The target was a DUF1850 domain-containing protein.

Target sequence: MERLFIEVRRMRAVLCRYMMYMLIAASLLHTSCSSAETIEISNQITKEAYLSHIVKAGDILSFEWEHSFEHVLWKEFYRVTDEHTFKLFTIAVQGFGAGIPAEMDCTYRYEDGFIYMENIEGSVFKEFNWIHSQTQLKQITLNDTVLIWGTELPQRAKIRLALQRSTSWLQKIP

Starting minibinder sequence: EEEYLIVYYKGKEYIVQVIDKKELSDSDNTVYSFLVKDKDDNKYLIIFIIDKDGNFKGYVFKIN

Computed backbone of the complex, before any changes:
């Protein structure tokens, strides 16, 4: 009986528990251009850009993933913030079992074979990095529209998805 | 080659076999997704989010 024991250094469940006038004048001297932000999907090593797409605060970026063994689909939903970040707010898992998420302050919704955990107090990400698998990543969407299919990204490439800011200037003039 | 997670939940340790995994990260945070099974062949999806300060949030979904 051979077993590979990999201690999950960061995944032990123990850790779930522990384990004025001057301001008005300055404002009037500001010349403000709207910032244009883009999502850029690129190769971490070669820096080759695979896609660039305009986005704005409030837009919803989602990933749809599949685990190959059971073909379990799941989705992660991130809101583009006005602070140049992505905030996780919903996780959806394809399933019909009585799986209750570990005690989380969220709401649950069942729709189309998915259990949605909504209003989660999710982590904030500046970017996303992964090693690409065309069989695991099905698609990335923006506001429910496919941004890119997983098959459009190179197998085993180190991918980066990040916000890029087009230069728009906001000038505060004293 | 078999991979296992040791999961501590509600004061108990659980050992589950990893069937599949995925990782998504930035410099501060990592999202792990594990498809796992227990000794009775019950299957679960485990999603762990860990930040740079070592804080964790875990979600466990029973598949079948």
């Amino acid at each position: 009986m051979e077993r590979l024991f990999i201690e999950v250094r960061r995944m032990r469940a123990v850790l779930c528990r522990y384990m004025m006038y001057m301001l008005i004048a300055a404002s009037l001297l500001h010349t403000s251009c709207s910032s244009a932000e883009t999502i850029e999907i690129s190769n971490q090593i070669t820096k080759e850009a695979y896609l660039s797409h305009i986005v704005k605060a409030g837009d919803i970026l989602s990933f749809e993933w599949e685990h190959s063994f059971e073909h379990v689909l799941w989705k992660e939903f991130y809101r583009v913030t006005d602070e140049h970040t992505f905030k996780l707010f919903t996780i959806a898992v394809q399933g019909f079992g009585a799986g209750i998420p570990a005690e989380m302050d969220c709401t649950y919704r069942y729709e189309d074979g998915f259990i949605y955990m909504e209003n989660i107090e999710g982590s904030v990400f500046k970017e996303f990095n992964w090693i690409h698998s065309q069989t695991q990543l099905k698609q990335i969407t923006l506001n429910d529209t496919v941004l890119i299919w997983g098959t459009e990204l190179p197998q085993r490439a180190k991918i980066r998805l990040a916000l890029q800011r087009s230069t728009s200037w906001l000038q505060k003039i004293p | 080659e078999e991979e296992y997670l040791i999961v501590y939940y509600k004061g108990k340790e659980y050992i589950v076999q990893v069937i599949d995994k995925k990782e998504l990260s930035d410099s501060d945070n990592t999202v792990y997704s594990f498809l796992v099974k227990d000794k009775d062949d019950n299957k679960y999806l485990i999603i762990f989010i860990i930040d740079k300060d070592g804080n964790f949030k875990g979600y466990v979904f029973k598949i079948n």

All structures and outcomes were computed rather than measured, with each effect judged by comparing predicted interfaces.

## Variant 1

Three binder swaps were made: glutamate 3 to tyrosine, aspartate 26 to glycine and serine 33 to threonine. Glu3 had no stable contact, Asp26 touched target Phe125, Lys126 and Glu127, and Ser33 hydrogen-bonded to target His67 beside Trp74. The variant ranked worse than the start. It could not be placed reliably on the target, leaving the cause unclear.

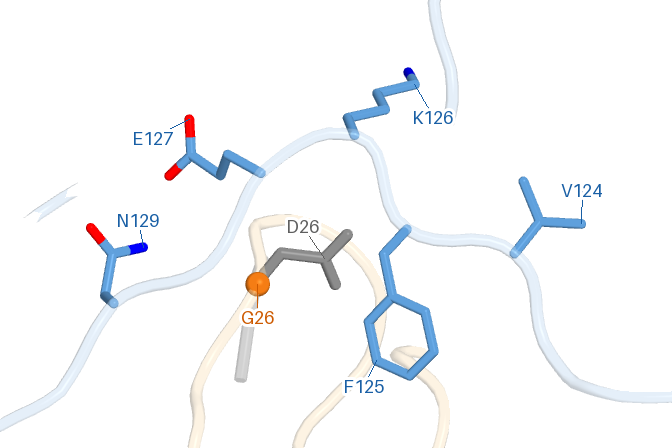
Binder aspartate 26 (gray) to glycine (orange), with target Phe125, Lys126 and Glu127 (blue). Here and below, any dashes link polar atoms that lie close in one sampled model; the text goes by what most predictions agree on, which may be fewer bonds.

## Variant 2

The starting binder received glutamate 2 to tryptophan, glutamate 23 to aspartate and aspartate 28 to lysine. Glu2 lacked a consistent partner, Glu23 grazed target Asn129 and Trp130, and Asp28 formed a salt bridge with target Lys126. Predicted affinity was lower. No dependable pose emerged, so repulsion between the two lysines was only a possibility.

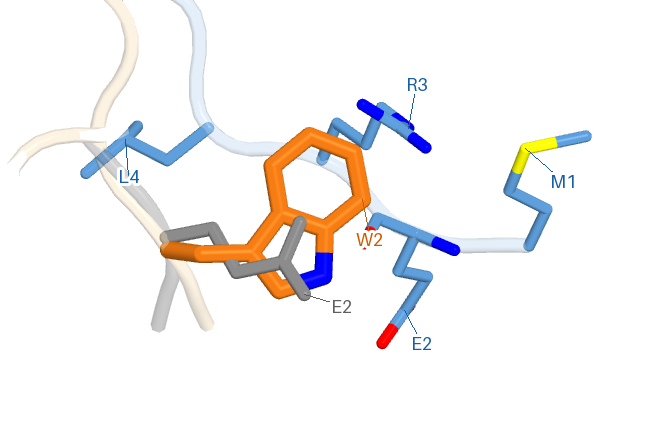
Binder glutamate 2 to tryptophan, overlaid on the earlier pose, with target Met1 through Leu4.

## Variant 3

This variant combined binder tyrosine 4 to arginine, aspartate 26 to lysine and asparagine 29 to arginine. Tyr4 made no lasting contact, while Asp26 and Asn29 lay against target Phe125 and hydrogen-bonded to nearby target backbone. It was predicted to bind worse than the start. Its placement was uncertain, and no swap could be singled out.

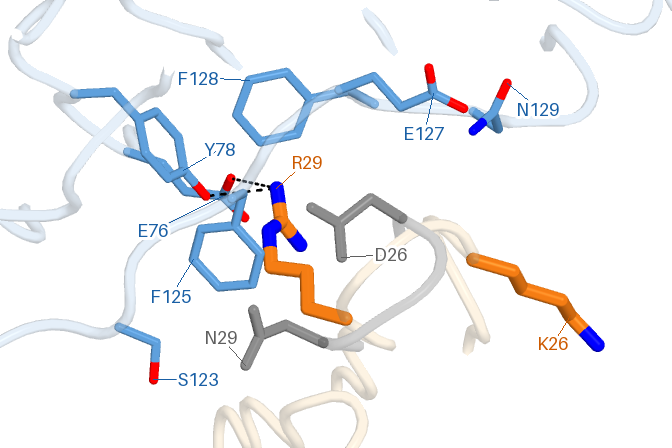
Binder asparagine 29 to arginine and aspartate 26 to lysine, with target Phe125 and Glu127.

## Variant 4

The only swap was binder tyrosine 32 to glutamine, at a position without stable target contact. The ranking was essentially unchanged, and the start remained the running best. Gln32 also found no partner, which may explain the tolerance. The pose shifted, bringing binder Asn29 against target Ser123 and binder Ile49 against target Leu88.

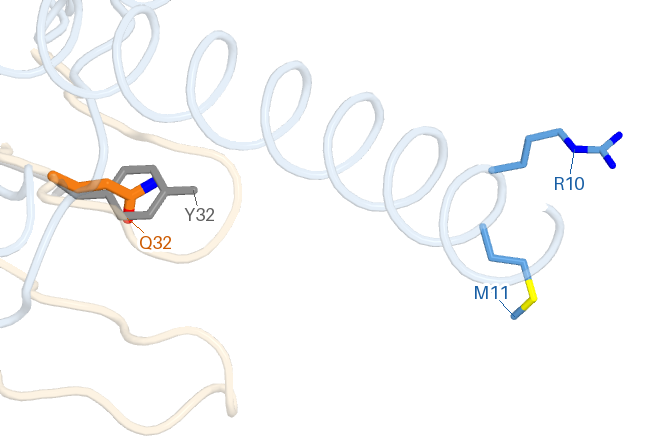
Binder tyrosine 32 to glutamine, with target Arg10 and Met11.

## Variant 5

The binder swaps were glutamate 1 to methionine, aspartate 28 to asparagine and lysine 43 to glycine. Glu1 had no regular partner, whereas Asp28 and Lys43 formed salt bridges with target Lys126 and Glu70, respectively. By the model, binding became less likely. Removing both charge pairs may have contributed, but the pose was too uncertain to tell.

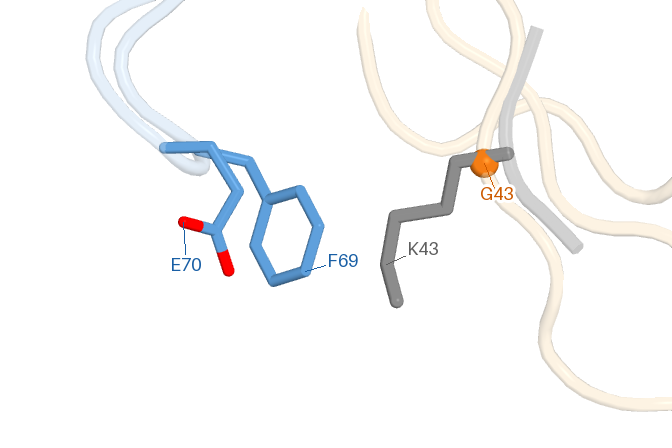
Binder lysine 43 to glycine, with target Phe69 and Glu70.

## Variant 6

Binder tyrosine 8 to lysine, serine 33 to phenylalanine and phenylalanine 48 to isoleucine were tried together. Only Ser33 had consistently engaged the target, at His67 and Trp74. This combination ranked worse than the start. No reliable complex was obtained, although a large ring would plausibly fit poorly where a small hydroxyl had been.

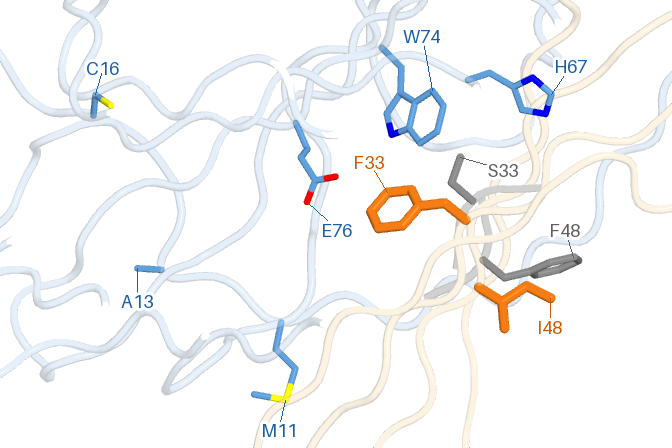
Binder serine 33 to phenylalanine and phenylalanine 48 to isoleucine, with target Met11, His67 and Trp74.

## Variant 7

The swap was lysine 22 to isoleucine, in the binder's second strand. Lys22 had rested on target Trp65 and Trp74 and formed a salt bridge with Glu76. Predicted affinity was far higher, and this variant became the running best.

Ile22 kept both tryptophan contacts and added target His67 and Gln136, while binder Ser33 gained a hydrogen bond to target Trp74. This aromatic patch probably suited a hydrophobic side chain better than a charged one, enough to outweigh losing the salt bridges to target Glu76 and, from binder Asp28, to target Lys126.

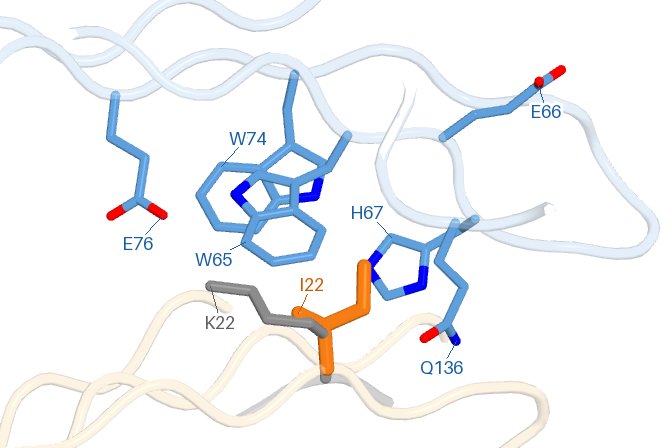
Binder lysine 22 to isoleucine, with target Trp65, His67, Trp74, Glu76 and Gln136.

## Variant 8

Aspartate 26 to serine and phenylalanine 48 to valine were added to the Ile22 binder. Loop residue Asp26 had touched target Phe125 and Glu127 and hydrogen-bonded to the Lys126 backbone; Phe48, in the fourth strand, had no persistent contact. The variant ranked better, and both swaps were carried forward.

Ser26 kept the packing without the hydrogen bond, and Val48 only brushed target Ile6. Binder Ser25 rearranged its bonding to target Asn129, and the binder's Ser27 backbone bonded to target Glu127. The loop may have settled more favorably, although neither swap was tested alone.

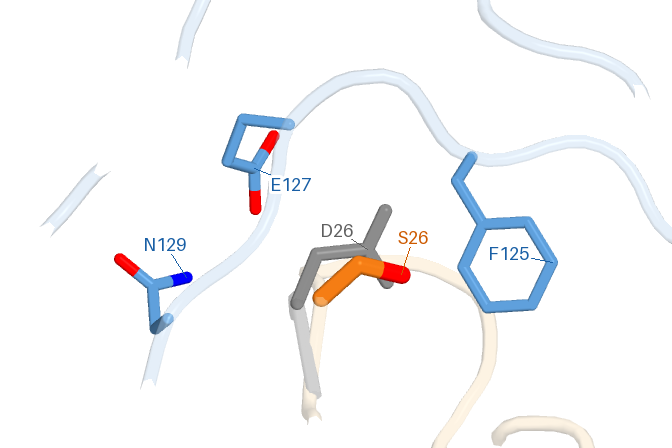
Binder aspartate 26 to serine, with the old binder overlaid on the new pose beside target Phe125, Glu127 and Asn129.

## Variant 9

The binder received glutamate 2 to alanine, aspartate 20 to asparagine and leucine 35 to phenylalanine. Glu2 had no stable partner, Asp20 hydrogen-bonded to target His67, Gln136 and the Ser68 backbone, and Leu35 touched target His67, Phe69 and Glu70. The variant was predicted to bind far worse than the running best.

Asn20 merely rested on target His67, Phe35 lost target Phe69, and binder Ser33 lost its bond to that histidine. Disruption of this polar network was the likely cause, though either nearby swap could have contributed.

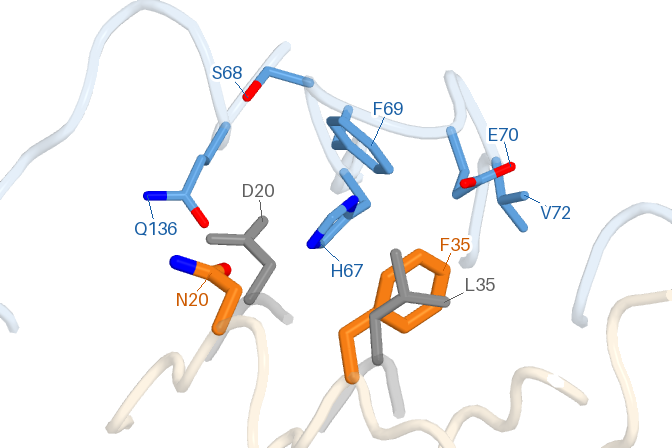
Binder leucine 35 to phenylalanine and aspartate 20 to asparagine, with target His67, Phe69 and Gln136.

## Variant 10

Binder serine 26 to lysine replaced a residue lying against target Phe125 and Glu127. Predicted affinity was much lower. Lys26 only grazed target Asn129, and binder Lys21, Ser25 and Ser27 lost hydrogen bonding to the target. The long, positive side chain apparently could not sit where serine had, consistent with variant 3.

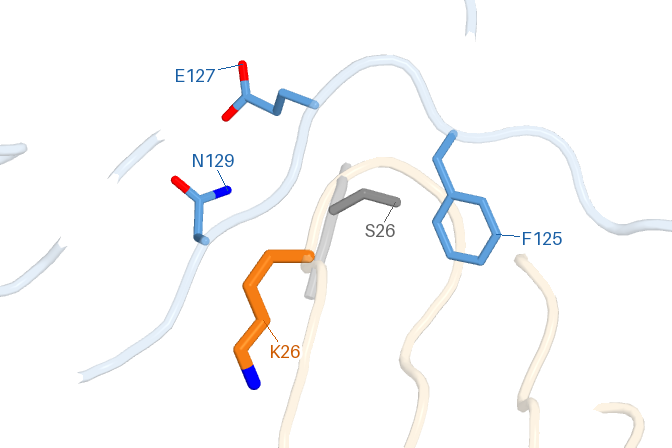
Binder serine 26 to lysine, with target Phe125, Glu127 and Asn129.

## Variant 11

This variant joined binder aspartate 20 to glycine, leucine 35 to glutamate and phenylalanine 56 to tyrosine. Asp20 and Leu35 had engaged target His67 and the adjoining loop, while Phe56 skimmed target Ile6. It ranked worse than the running best.

Gly20 lost the aspartate's hydrogen bonds, and Tyr56 made no lasting contact. Glu35 bonded to the backbone of target Phe69 and Glu70 but approached the latter's negative charge. The lost bonds and repulsion probably outweighed the gains.

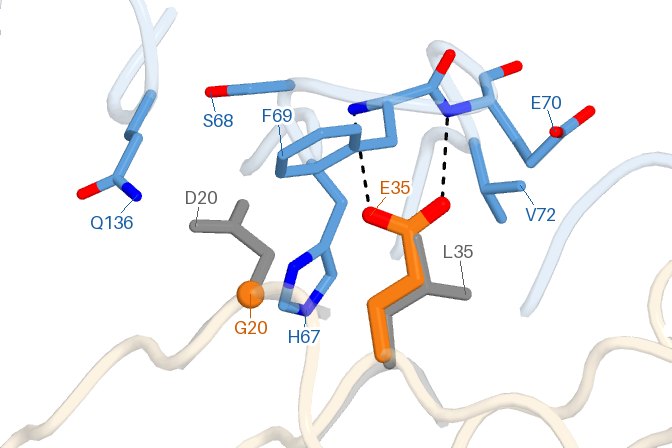
Binder leucine 35 to glutamate and aspartate 20 to glycine, with target His67, Phe69 and Glu70.

## Variant 12

The binder swaps were isoleucine 6 to alanine and serine 26 to aspartate. Ile6 had paired with the backbone of target Glu7 and touched Arg9; Ser26 had contacted target Phe125 and Glu127. The model rated this variant less likely to bind.

Ala6 lost those contacts. Asp26 regained its bond to the target Lys126 backbone, but the neighboring hydrogen bonds acquired in variant 8 disappeared. Either swap could have accounted for the decline.

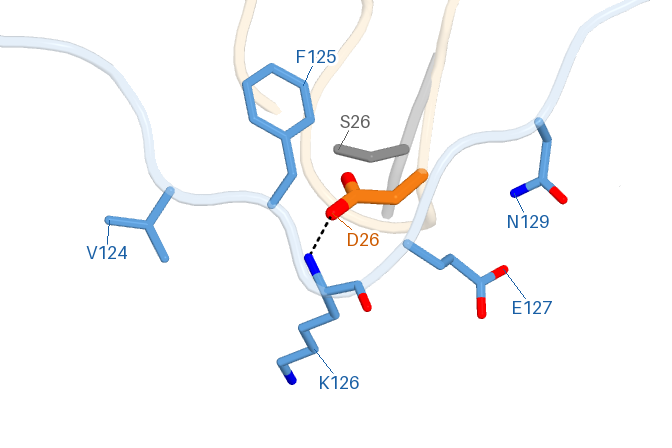
Binder serine 26 to aspartate, with target Phe125, Lys126, Glu127 and Asn129.

## Variant 13

Serine 33 to valine was tested alone, in the binder's third strand. Ser33 had hydrogen-bonded to target His67 and Trp74. The variant ranked far worse. Val33 still touched the tryptophan but made neither bond, and the pose shifted. The hydroxyl probably mattered, and small size may have too, since variant 1, containing threonine here, also ranked worse.

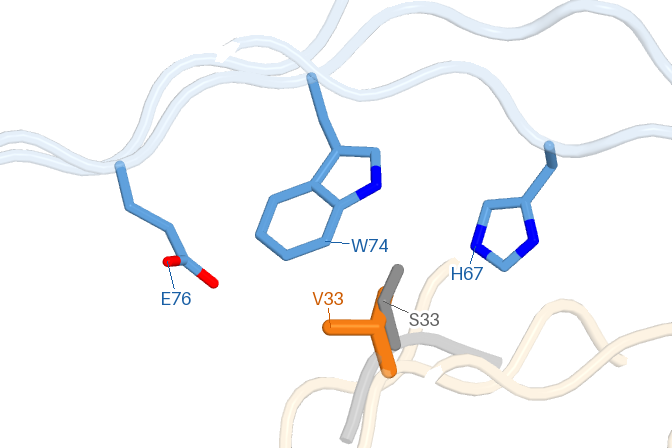
Binder serine 33 to valine, with target His67, Trp74 and Glu76.

## Variant 14

Aspartate 20 to leucine changed the binder's second strand where it hydrogen-bonded to target His67, Ser68 and Gln136. Binding was predicted to be much worse. Leu20 retained only packing against the histidine, and the pose moved. Together with the asparagine and glycine variants, this suggested that the site favored a carboxylate as its hydrogen-bond acceptor.

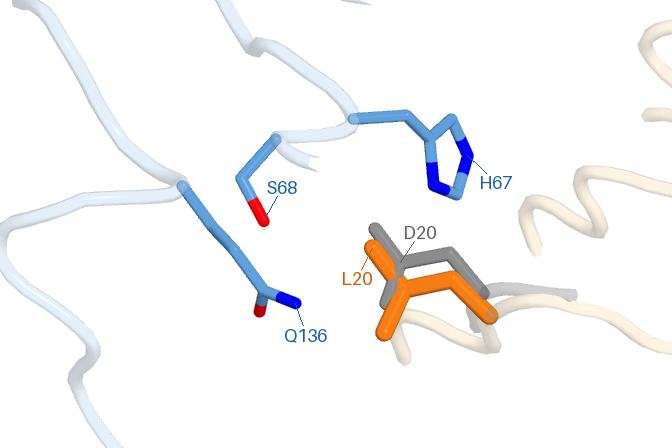
Binder aspartate 20 to leucine, with target His67, Ser68 and Gln136.

## Variant 15

The binder received valine 31 to leucine in the third strand, with valine 60 to isoleucine and isoleucine 63 to leucine in the fifth. The old residues had touched target Phe125, Leu4 and Val72, respectively. Predicted affinity was higher, and all three swaps entered the running best.

Leu31 and Leu63 kept the same partners, while Ile60 lightly contacted target Gly99 through Pro101. Binder Ile49 reached target Ser123 and binder Phe61 reached target Ile91, although binder Ser33 lost its bond to target Trp74. Improved packing was a plausible reason, but no single swap could be credited.

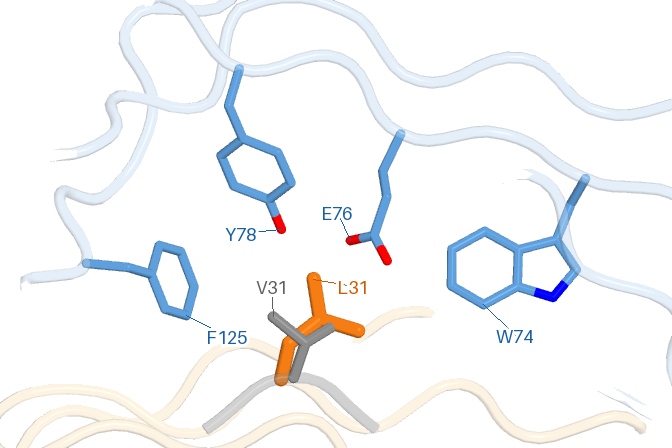
Binder valine 31 to leucine, with target Trp74, Tyr78 and Phe125.

## Variant 16

Binder serine 25 to isoleucine was paired with phenylalanine 56 to tyrosine. Ser25 had hydrogen-bonded to target Asn129, and Phe56 now lacked a stable partner. The variant ranked about level with the running best and was not adopted.

Ile25 preserved the bonds made through its backbone but lost the side-chain bond. Tyr56 bonded to the target Ile6 backbone, and binder Ser26 bonded to target Lys126 and Glu127. Gains and losses may have balanced.

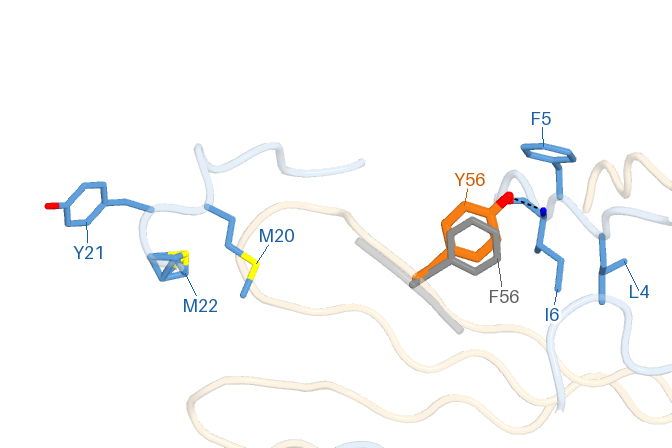
Binder phenylalanine 56 to tyrosine, with target Leu4, Phe5 and Ile6.

## Overall best and target preferences

Variant 15 was the overall best, ranking far better than the start with a confidently predicted interface. It carried lysine 22 to isoleucine, aspartate 26 to serine, valine 31 to leucine, phenylalanine 48 to valine, valine 60 to isoleucine and isoleucine 63 to leucine.

Final sequence: EEEYLIVYYKGKEYIVQVIDKIELSSSDNTLYSFLVKDKDDNKYLIIVIIDKDGNFKGYIFKLN

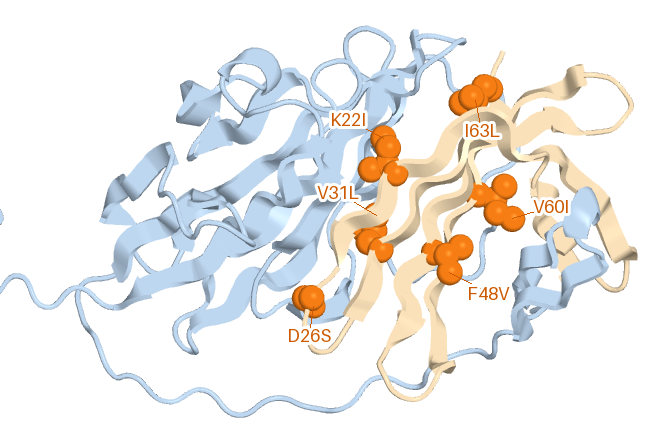
The final complex, with the target pale blue, the binder pale orange and side chains differing from the start as orange spheres.

The predictions most clearly favored hydrophobic isoleucine at binder position 22, against target Trp65 and Trp74, alongside binder Asp20 and Ser33 as hydrogen-bond partners for target His67. They also favored a small residue, probably serine, at binder position 26, next to the backbone pairing between position 25 and target Asn129.

Hydrophobic and aromatic side chains supplied much of the remaining modelled interface: binder Leu24 against target Trp65, Phe128 and Trp130, binder Leu31 against target Phe125, binder Tyr59 and Phe61 against target Ile91 and Met117, and binder Leu63 against target Val72. Their individual contributions were not isolated.

In the binder, the predictions argued against lysine at 22 or 26, replacing Asp20, and bulkier or nonpolar residues at 33. Overall, they favored nonpolar packing on the target's aromatic surface with the polar contacts around its His67 preserved.